User: The target is a type II RES/Xre toxin-antitoxin system antitoxin from Chitinimonas.

Target sequence: MTAVLKRRAPAARQSAKPLLVQPAAVTAFANTPLSFVNEGAASQIAHIRRGISPAAVTVLADHLDMSRDALVKAVGLASSTVKARRTADKPLSTVETERLARVARVVIRAAQVFEDNAAALAWVKRPNRSLGGEMPLALLDTDAGIELVLDTLGRIENGITA

Starting binder: MSSLSSEERERLLRRFPRFVRRLMAELLRNAEQGDEESDRLVRLFDDNMTDDFFEELFEEFARVVMENPDISDDELIEYFVRLLA

Co-folded model of the target and the binder:
């Protein structure tokens, strides 16, 4: 305990100086097939029902620093099915589109909570005992799963209160 | 530790959640870089998302801030990383 107080002078801890990374709340995923996640409910419903470009997989994978296959597997989608949509130049299904929209929503929320993109990305990819040992990305296949993930982020945001 | 006025406690309770979020963000970034102690500490938070744990954390936070009124959040984070290590 007292050792930290004796270290009042700035330590040369370069890795501990993250830049303030502002969440791009209204501009998150702007100019991508996922831009609709920032729009009103009617627009979101329409985009999800119609399906969006398979390029959305690349957008999220790049954002998360994951391969496309790793992302698709992590969120519980069938890799061969998603690859077939890309090859055929067809929209993602309703289920696939909603799954990616859930991913985008959770990523945006985590970035807002941590005020740190690197921390948010690490958190969504990391197994978590409070989530039953699953990574947050793996829980987005059900309504209960996404609610649990968002509730956990809310607890972190508020600190002491549940 | 000396008694806190209701007003002092309320101010500390408003600051505390942002401090916790920033502490967790630091640990998450360091764990991603391969720091094993940071990885252990993230798991400590994950395993102890309880009122008792956060109350203990808050009590130490309050003590340090009251004894060091000008302490920055960065200095507090460094202190708590060391304390919990």

Reply: All structures and binding effects here are computed, not measured.

User: The first trial swaps R to E at position 82, in the binder's fourth helix, where the arginine has no steady target contact. Does that make the binder less effective?

Reply: No, it is predicted to be about equally effective. E82 also makes no lasting contact, which probably explains why reversing the charge matters so little. A few contacts appear elsewhere, but the starting binder remains the parent sequence.

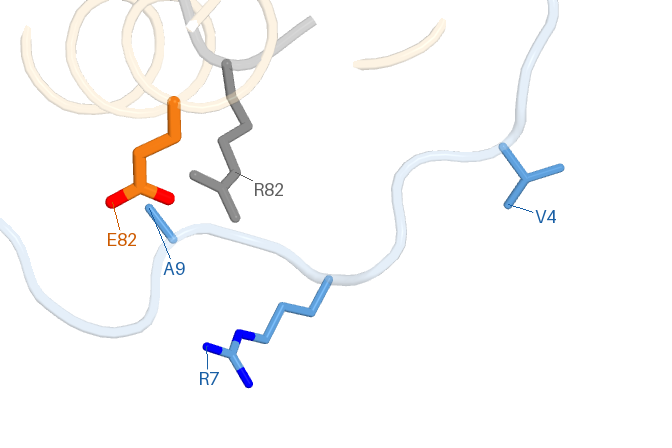
R to E at position 82 near target V4, R7 and A9, with the old side chain gray, the new one orange and target residues blue. Here and below, any dashes link polar atoms that lie close in one sampled model; the text follows the consensus of the predictions, so the two can differ.

User: Is binding preserved with R to N at position 82, replacing that same arginine?

Reply: Yes, predicted binding is essentially preserved. N82 rests against target P10, while the binder shifts and its R21 loses contact with target E115 and I156. Position 82 seems tolerant, and the parent sequence stays.

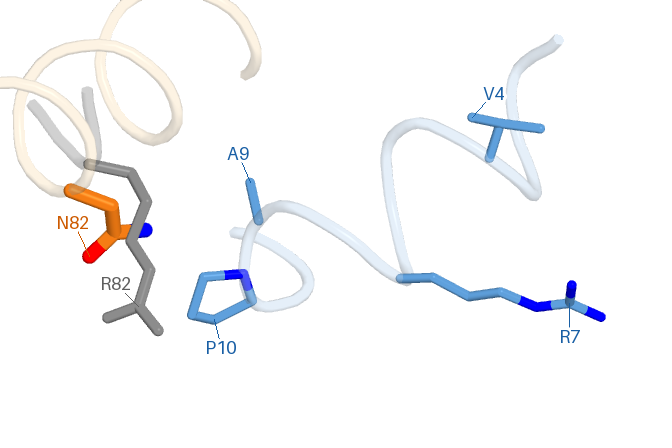
R to N at position 82, with target V4, R7, A9 and P10.

User: Next come R to Q at position 21 and R to P at position 29, in the first helix. R21 hydrogen-bonds to the backbone of target V113 and E157, lies against those residues and I156, and forms a salt bridge with E115. R29 touches target D116, A118 and A119, pairing with D116's charge. Is this variant worth pursuing?

Reply: No, it is predicted to bind far worse, so it is dropped. In a shifted pose, Q21 still touches target V113 and hydrogen-bonds to E157, and P29 meets the alanines, but both salt bridges vanish. This acidic patch probably favors positive partners, and proline may also distort the helix. The two effects cannot be separated.

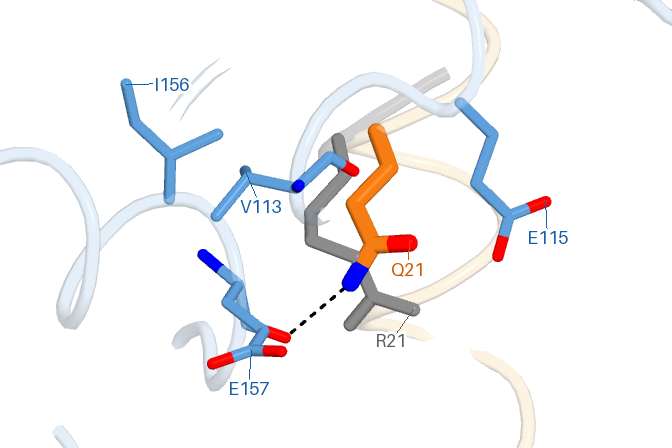
R to Q at position 21, with target V113, E115, I156 and E157.

User: What would you expect from F to W at position 16? That first-helix phenylalanine lies against target I160.

Reply: It is expected to strengthen binding, and the variant becomes the parent sequence. W16 hydrogen-bonds to the backbone of target G159, something tryptophan's ring NH allows and phenylalanine cannot do. The binder also resettles, bringing its M49 against target T152 and R155 while giving up hydrogen bonds to R126 and S130. The benefit may come from both the new bond and the new fit.

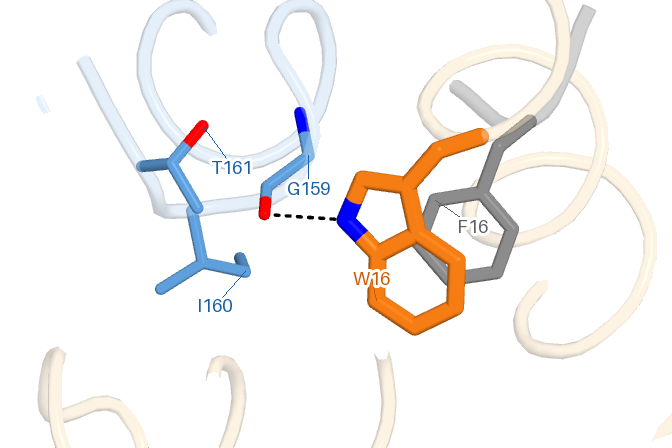
F to W at position 16, with target G159, I160 and T161.

User: Now take R to D at position 21, Q to G at position 33 and I to T at position 71. R21 holds target V113, I156 and E157, while the other two have no stable contact. Is the binder less effective?

Reply: Yes, it is predicted to be far less effective and is discarded. No reliable binding arrangement emerges, so new contacts cannot be read. Aspartate is short and would bring negative charge toward target E115 and E157, a plausible cause, though the other swaps could disturb the binder's fold.

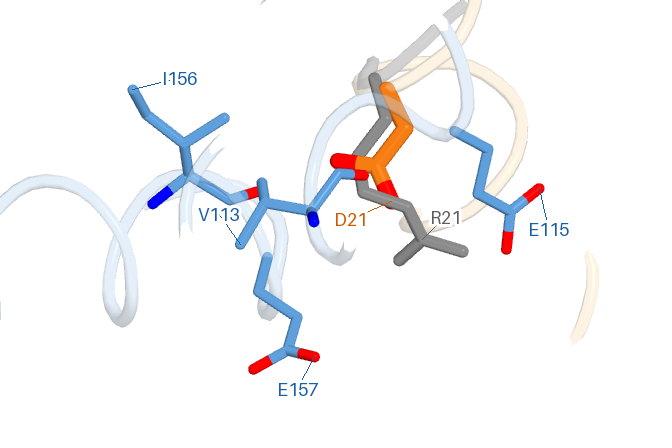
R to D at position 21, overlaid on the earlier pose, with target V113, E115, I156 and E157.

User: Is binding preserved with D to E at position 46 and E to G at position 55? D46, in the second helix, touches and hydrogen-bonds to target N128. E55, in the third, has no steady partner.

Reply: It is predicted to be preserved and improved, and both swaps enter the parent sequence. E46 forms a salt bridge with target R126, lies along N128 and R129, and hydrogen-bonds to R129's backbone. G55 makes no steady contact. Glutamate's extra reach may suit this arginine-rich loop, but this trial cannot credit either swap alone.

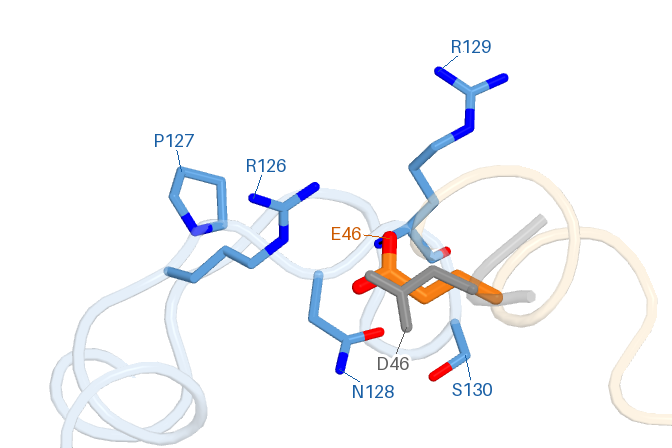
D to E at position 46, with the target loop from R126 to S130.

User: Consider R to L at position 21, D to R at position 39 and D to L at position 51. R21 bonds to target V113, E115 and E157. D39, in the second helix, has a salt bridge and a backbone hydrogen bond with target R126. D51, in the third, grazes target I160, T161 and A162. Is this worth pursuing?

Reply: No, predicted binding is far worse, and the parent sequence stands. The binder shifts, leaving L21 against target I160, R39 only brushing R126 and L51 without a steady partner. Leucine cannot make arginine's polar bonds, and R39 faces a like charge, so either could contribute.

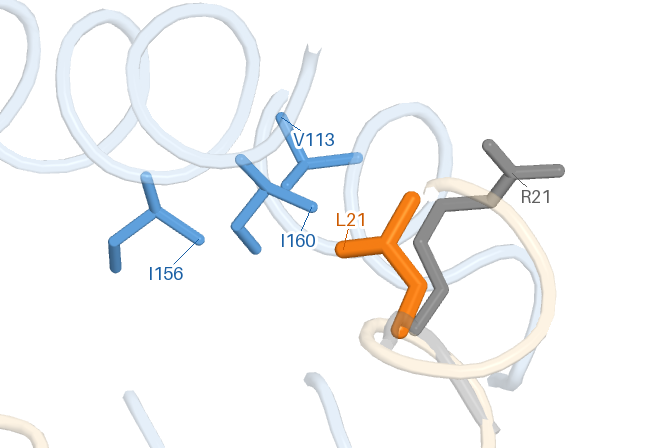
R to L at position 21, with the old binder overlaid on the new pose, near target V113, I156 and I160.

User: What should R to L at position 21 do alongside F to H at position 54? R21 has those same bonds, and F54, in the third helix, rests on target I160.

Reply: Together they are expected to weaken binding greatly, so neither is kept. L21 touches target I156 and E157 without polar bonds, and H54 only skims G159. The pose moves, and binder W16, P17 and V20 lose their hold on target N158 and G159. Losing arginine's bonds and putting a more polar ring beside I160 may both be costly.

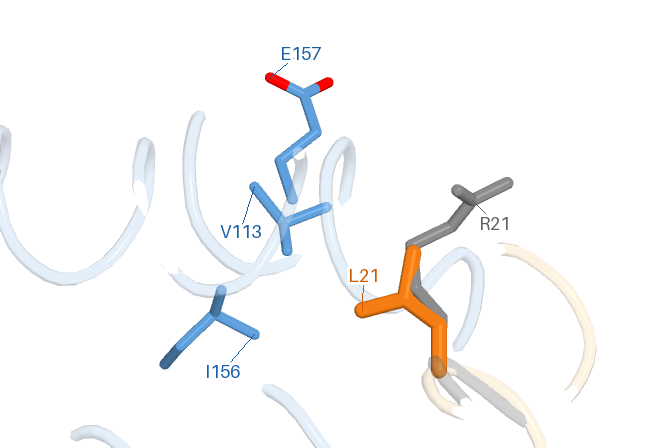
R to L at position 21, with the old binder overlaid on the new pose, near target V113, I156 and E157.

User: Binder M49, in a loop, nestles against target S130, T152 and I160 and has a backbone hydrogen bond with R155. Does M to D at position 49 make the binder less effective?

Reply: Yes, it is predicted to be less effective, and the swap is set aside. D49 has no steady contact, and the shifted binder loses the bond from W16 to target G159 and the salt bridge from E46 to target R126. A short, charged side chain probably fits this partly hydrophobic site poorly.

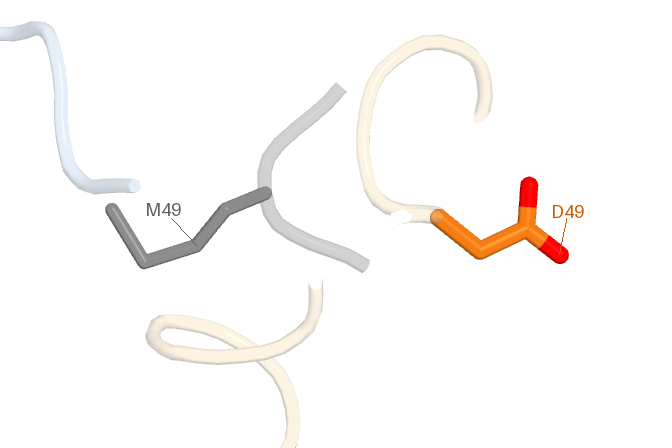
M to D at position 49, with the old binder overlaid on the new pose and no target residue close enough to draw.

User: Is binding preserved with R to M at position 21, L to W at position 28 and V to A at position 42? R21 bonds to target V113, E115 and E157. L28, in the first helix, sits against target F114, A119 and W123, and V42, in the second, against R126.

Reply: No, predicted binding is sharply reduced, with no dependable pose, and the parent sequence stays. Methionine lacks arginine's charge, tryptophan may crowd the hydrophobic patch, and alanine offers less surface. Any of these could be responsible.

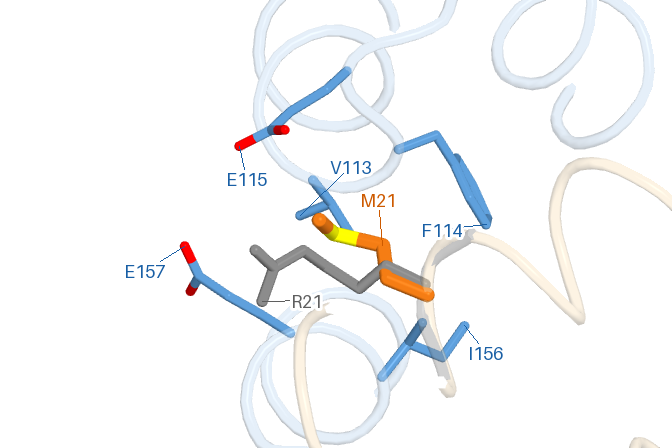
R to M at position 21, overlaid on the earlier pose, with target V113, F114, E115, I156 and E157.

User: The next trial has P to K at position 17, D to Y at position 47 and M to Y at position 49. P17, in the first helix, touches target N158. D47, in the second, forms a salt bridge with target R129, and M49 contacts target S130, T152, R155 and I160. Is it worth pursuing?

Reply: No, it is predicted to bind worse and is not carried forward. K17 adds a hydrogen bond to target N158, and Y47 touches R129 without the salt bridge. Y49 meets target S130, T152, I156 and I160 but lacks the bond to R155. Binder R21 also loses its hydrogen bonds to the target backbone. These losses may outweigh the gains, with no single swap clearly responsible.

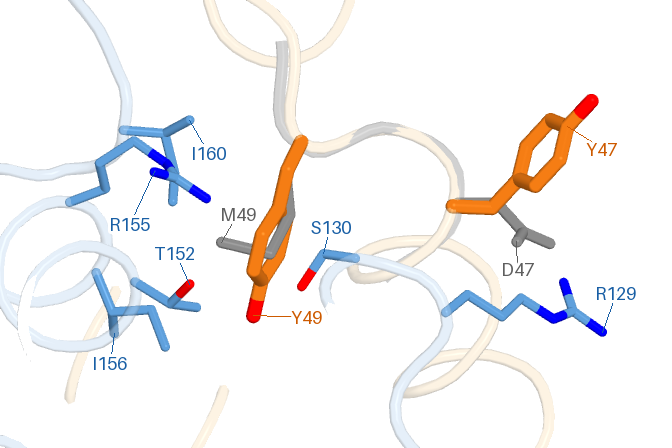
M to Y at position 49 and D to Y at position 47, with the old binder overlaid on the new pose, near target R129, S130, T152, R155, I156 and I160.

User: What do you expect from M to L at position 49, E to Q at position 59 and R to D at position 82? M49 occupies that same site, while E59, in the third helix, and R82 have no steady contacts.

Reply: They are predicted to weaken binding considerably, so the parent sequence is unchanged. L49 retains only target S130, binder R21 and M24 lose target I156, and Q59 and D82 find no partner. Branched leucine may fit less well than methionine, suggesting that hydrophobicity is not enough, though the other swaps could contribute.

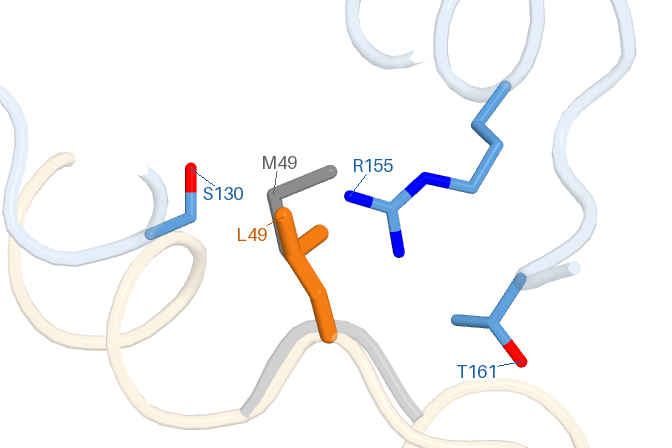
M to L at position 49, with the old binder overlaid on the new pose, near target S130, R155 and T161.

User: Then there are V to I at position 20, M to F at position 49 and D to R at position 51. V20, in the first helix, touches target G159. M49 contacts target S130, T152, R155 and I160, and D51 grazes I160 through A162. Is the binder less effective?

Reply: No, it is predicted to be more effective, and all three swaps join the parent sequence. In an adjusted pose, F49 keeps methionine's contacts, including the backbone bond, and also presses against target R155 and I156. I20 stays on target G159, and R51 just brushes I160. A flat ring without tyrosine's hydroxyl may fill the site especially well, though its effect is not isolated.

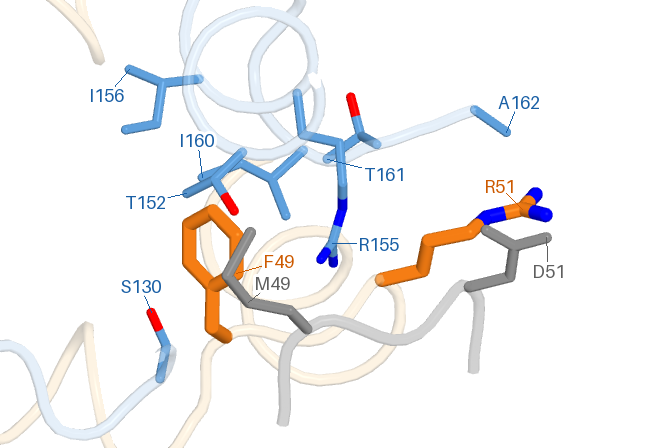
M to F at position 49 and D to R at position 51, with target S130, T152, R155, I156 and I160 through A162.

User: Is binding preserved with E to D at position 46? E46 pairs with target R126, touches N128 and hydrogen-bonds to R129's backbone.

Reply: Yes, it is predicted to be essentially preserved, and the parent sequence keeps E46. The pose shifts, and D46 touches only target N128. Glutamate's extra bonds therefore seem dispensable here, which cautions against crediting them for the earlier gain. Binder R43 also moves away from the like charge of target R129, which may compensate.

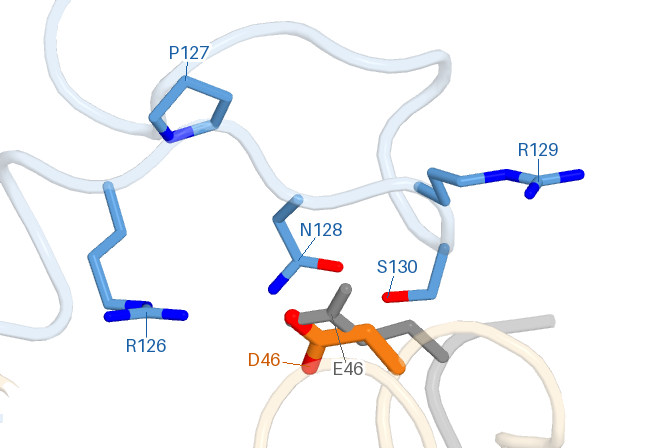
E to D at position 46, with the target loop from R126 to S130.

User: How about I to L at position 20, D to G at position 47 and G to A at position 55? I20 touches target G159, D47 pairs with target R129, and G55 grazes target T161. Is that worth pursuing?

Reply: Not for binding, which is predicted to be about unchanged, so the parent sequence stays. L20 reaches target I160 as well as G159, G47 hardly meets R129, and A55 still grazes T161. The lost salt bridge is either minor or offset by the other changes.

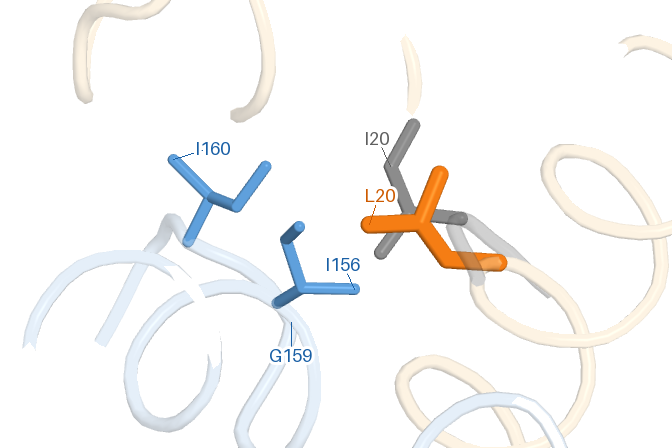
I to L at position 20, with target I156, G159 and I160.

User: What would F to G at position 54 and D to E at position 74 do? F54 rests on target I160, and D74, in the fourth helix, has no steady contact.

Reply: They are expected to weaken binding greatly, so they are not kept. Neither new residue holds the target, and as the binder shifts, its W16 loses target G159 and its M24 loses target I156. Glycine removes the ring and may loosen the helix, making it the likelier cause, though the swaps are not tested separately.

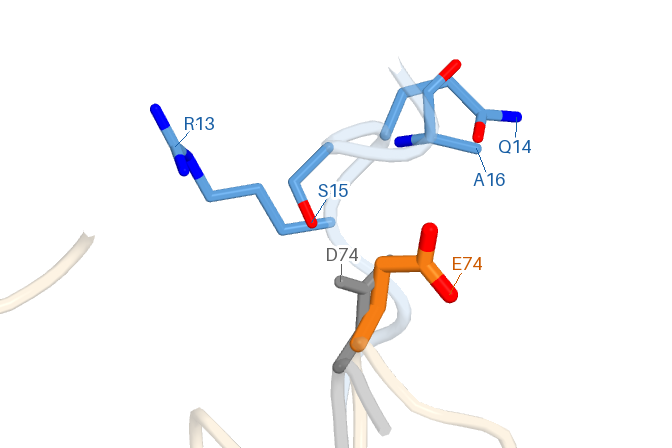
D to E at position 74, with the old binder overlaid on the new pose, near target R13, Q14, S15 and A16.

User: Which design is best overall, and what does this target want?

Reply: The best carries W16, I20, E46, F49, R51 and G55, and is predicted to bind far better than the starting binder.

Final sequence: MSSLSSEERERLLRRWPRFIRRLMAELLRNAEQGDEESDRLVRLFEDNFTRDFFGELFEEFARVVMENPDISDDELIEYFVRLLA

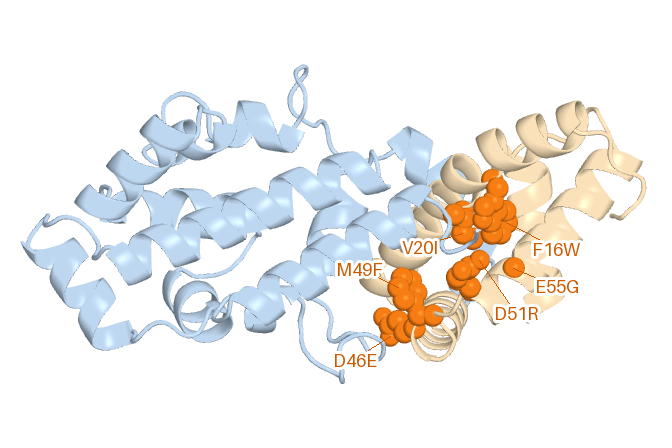
The whole final complex, with the target pale blue, the binder pale orange and side chains that differ from the start as orange spheres.

The predictions favor arginine at binder position 21, bonding to target V113, E115 and E157. Every variant without it fares far worse, although each carries other swaps. Nearby, binder R29 pairs with target D116, and L28 covers the hydrophobic F114, A119 and W123.

Around target I156 through I160, the predictions favor aromatic side chains: tryptophan at 16 for its hydrogen bond, and phenylalanine at 49 and 54 for close nonpolar contact. Acidic residues at binder positions 39, 46 and 47 complement the target loop bearing R126 and R129, though 46 accepts either acid and 47 appears less critical. Position 82 tolerates glutamate or asparagine.

The predictions argue against replacing R21 or putting aspartate at 49. On less direct evidence, they also disfavor leucine or tyrosine at 49, histidine or glycine at 54, proline at 29 and arginine at 39.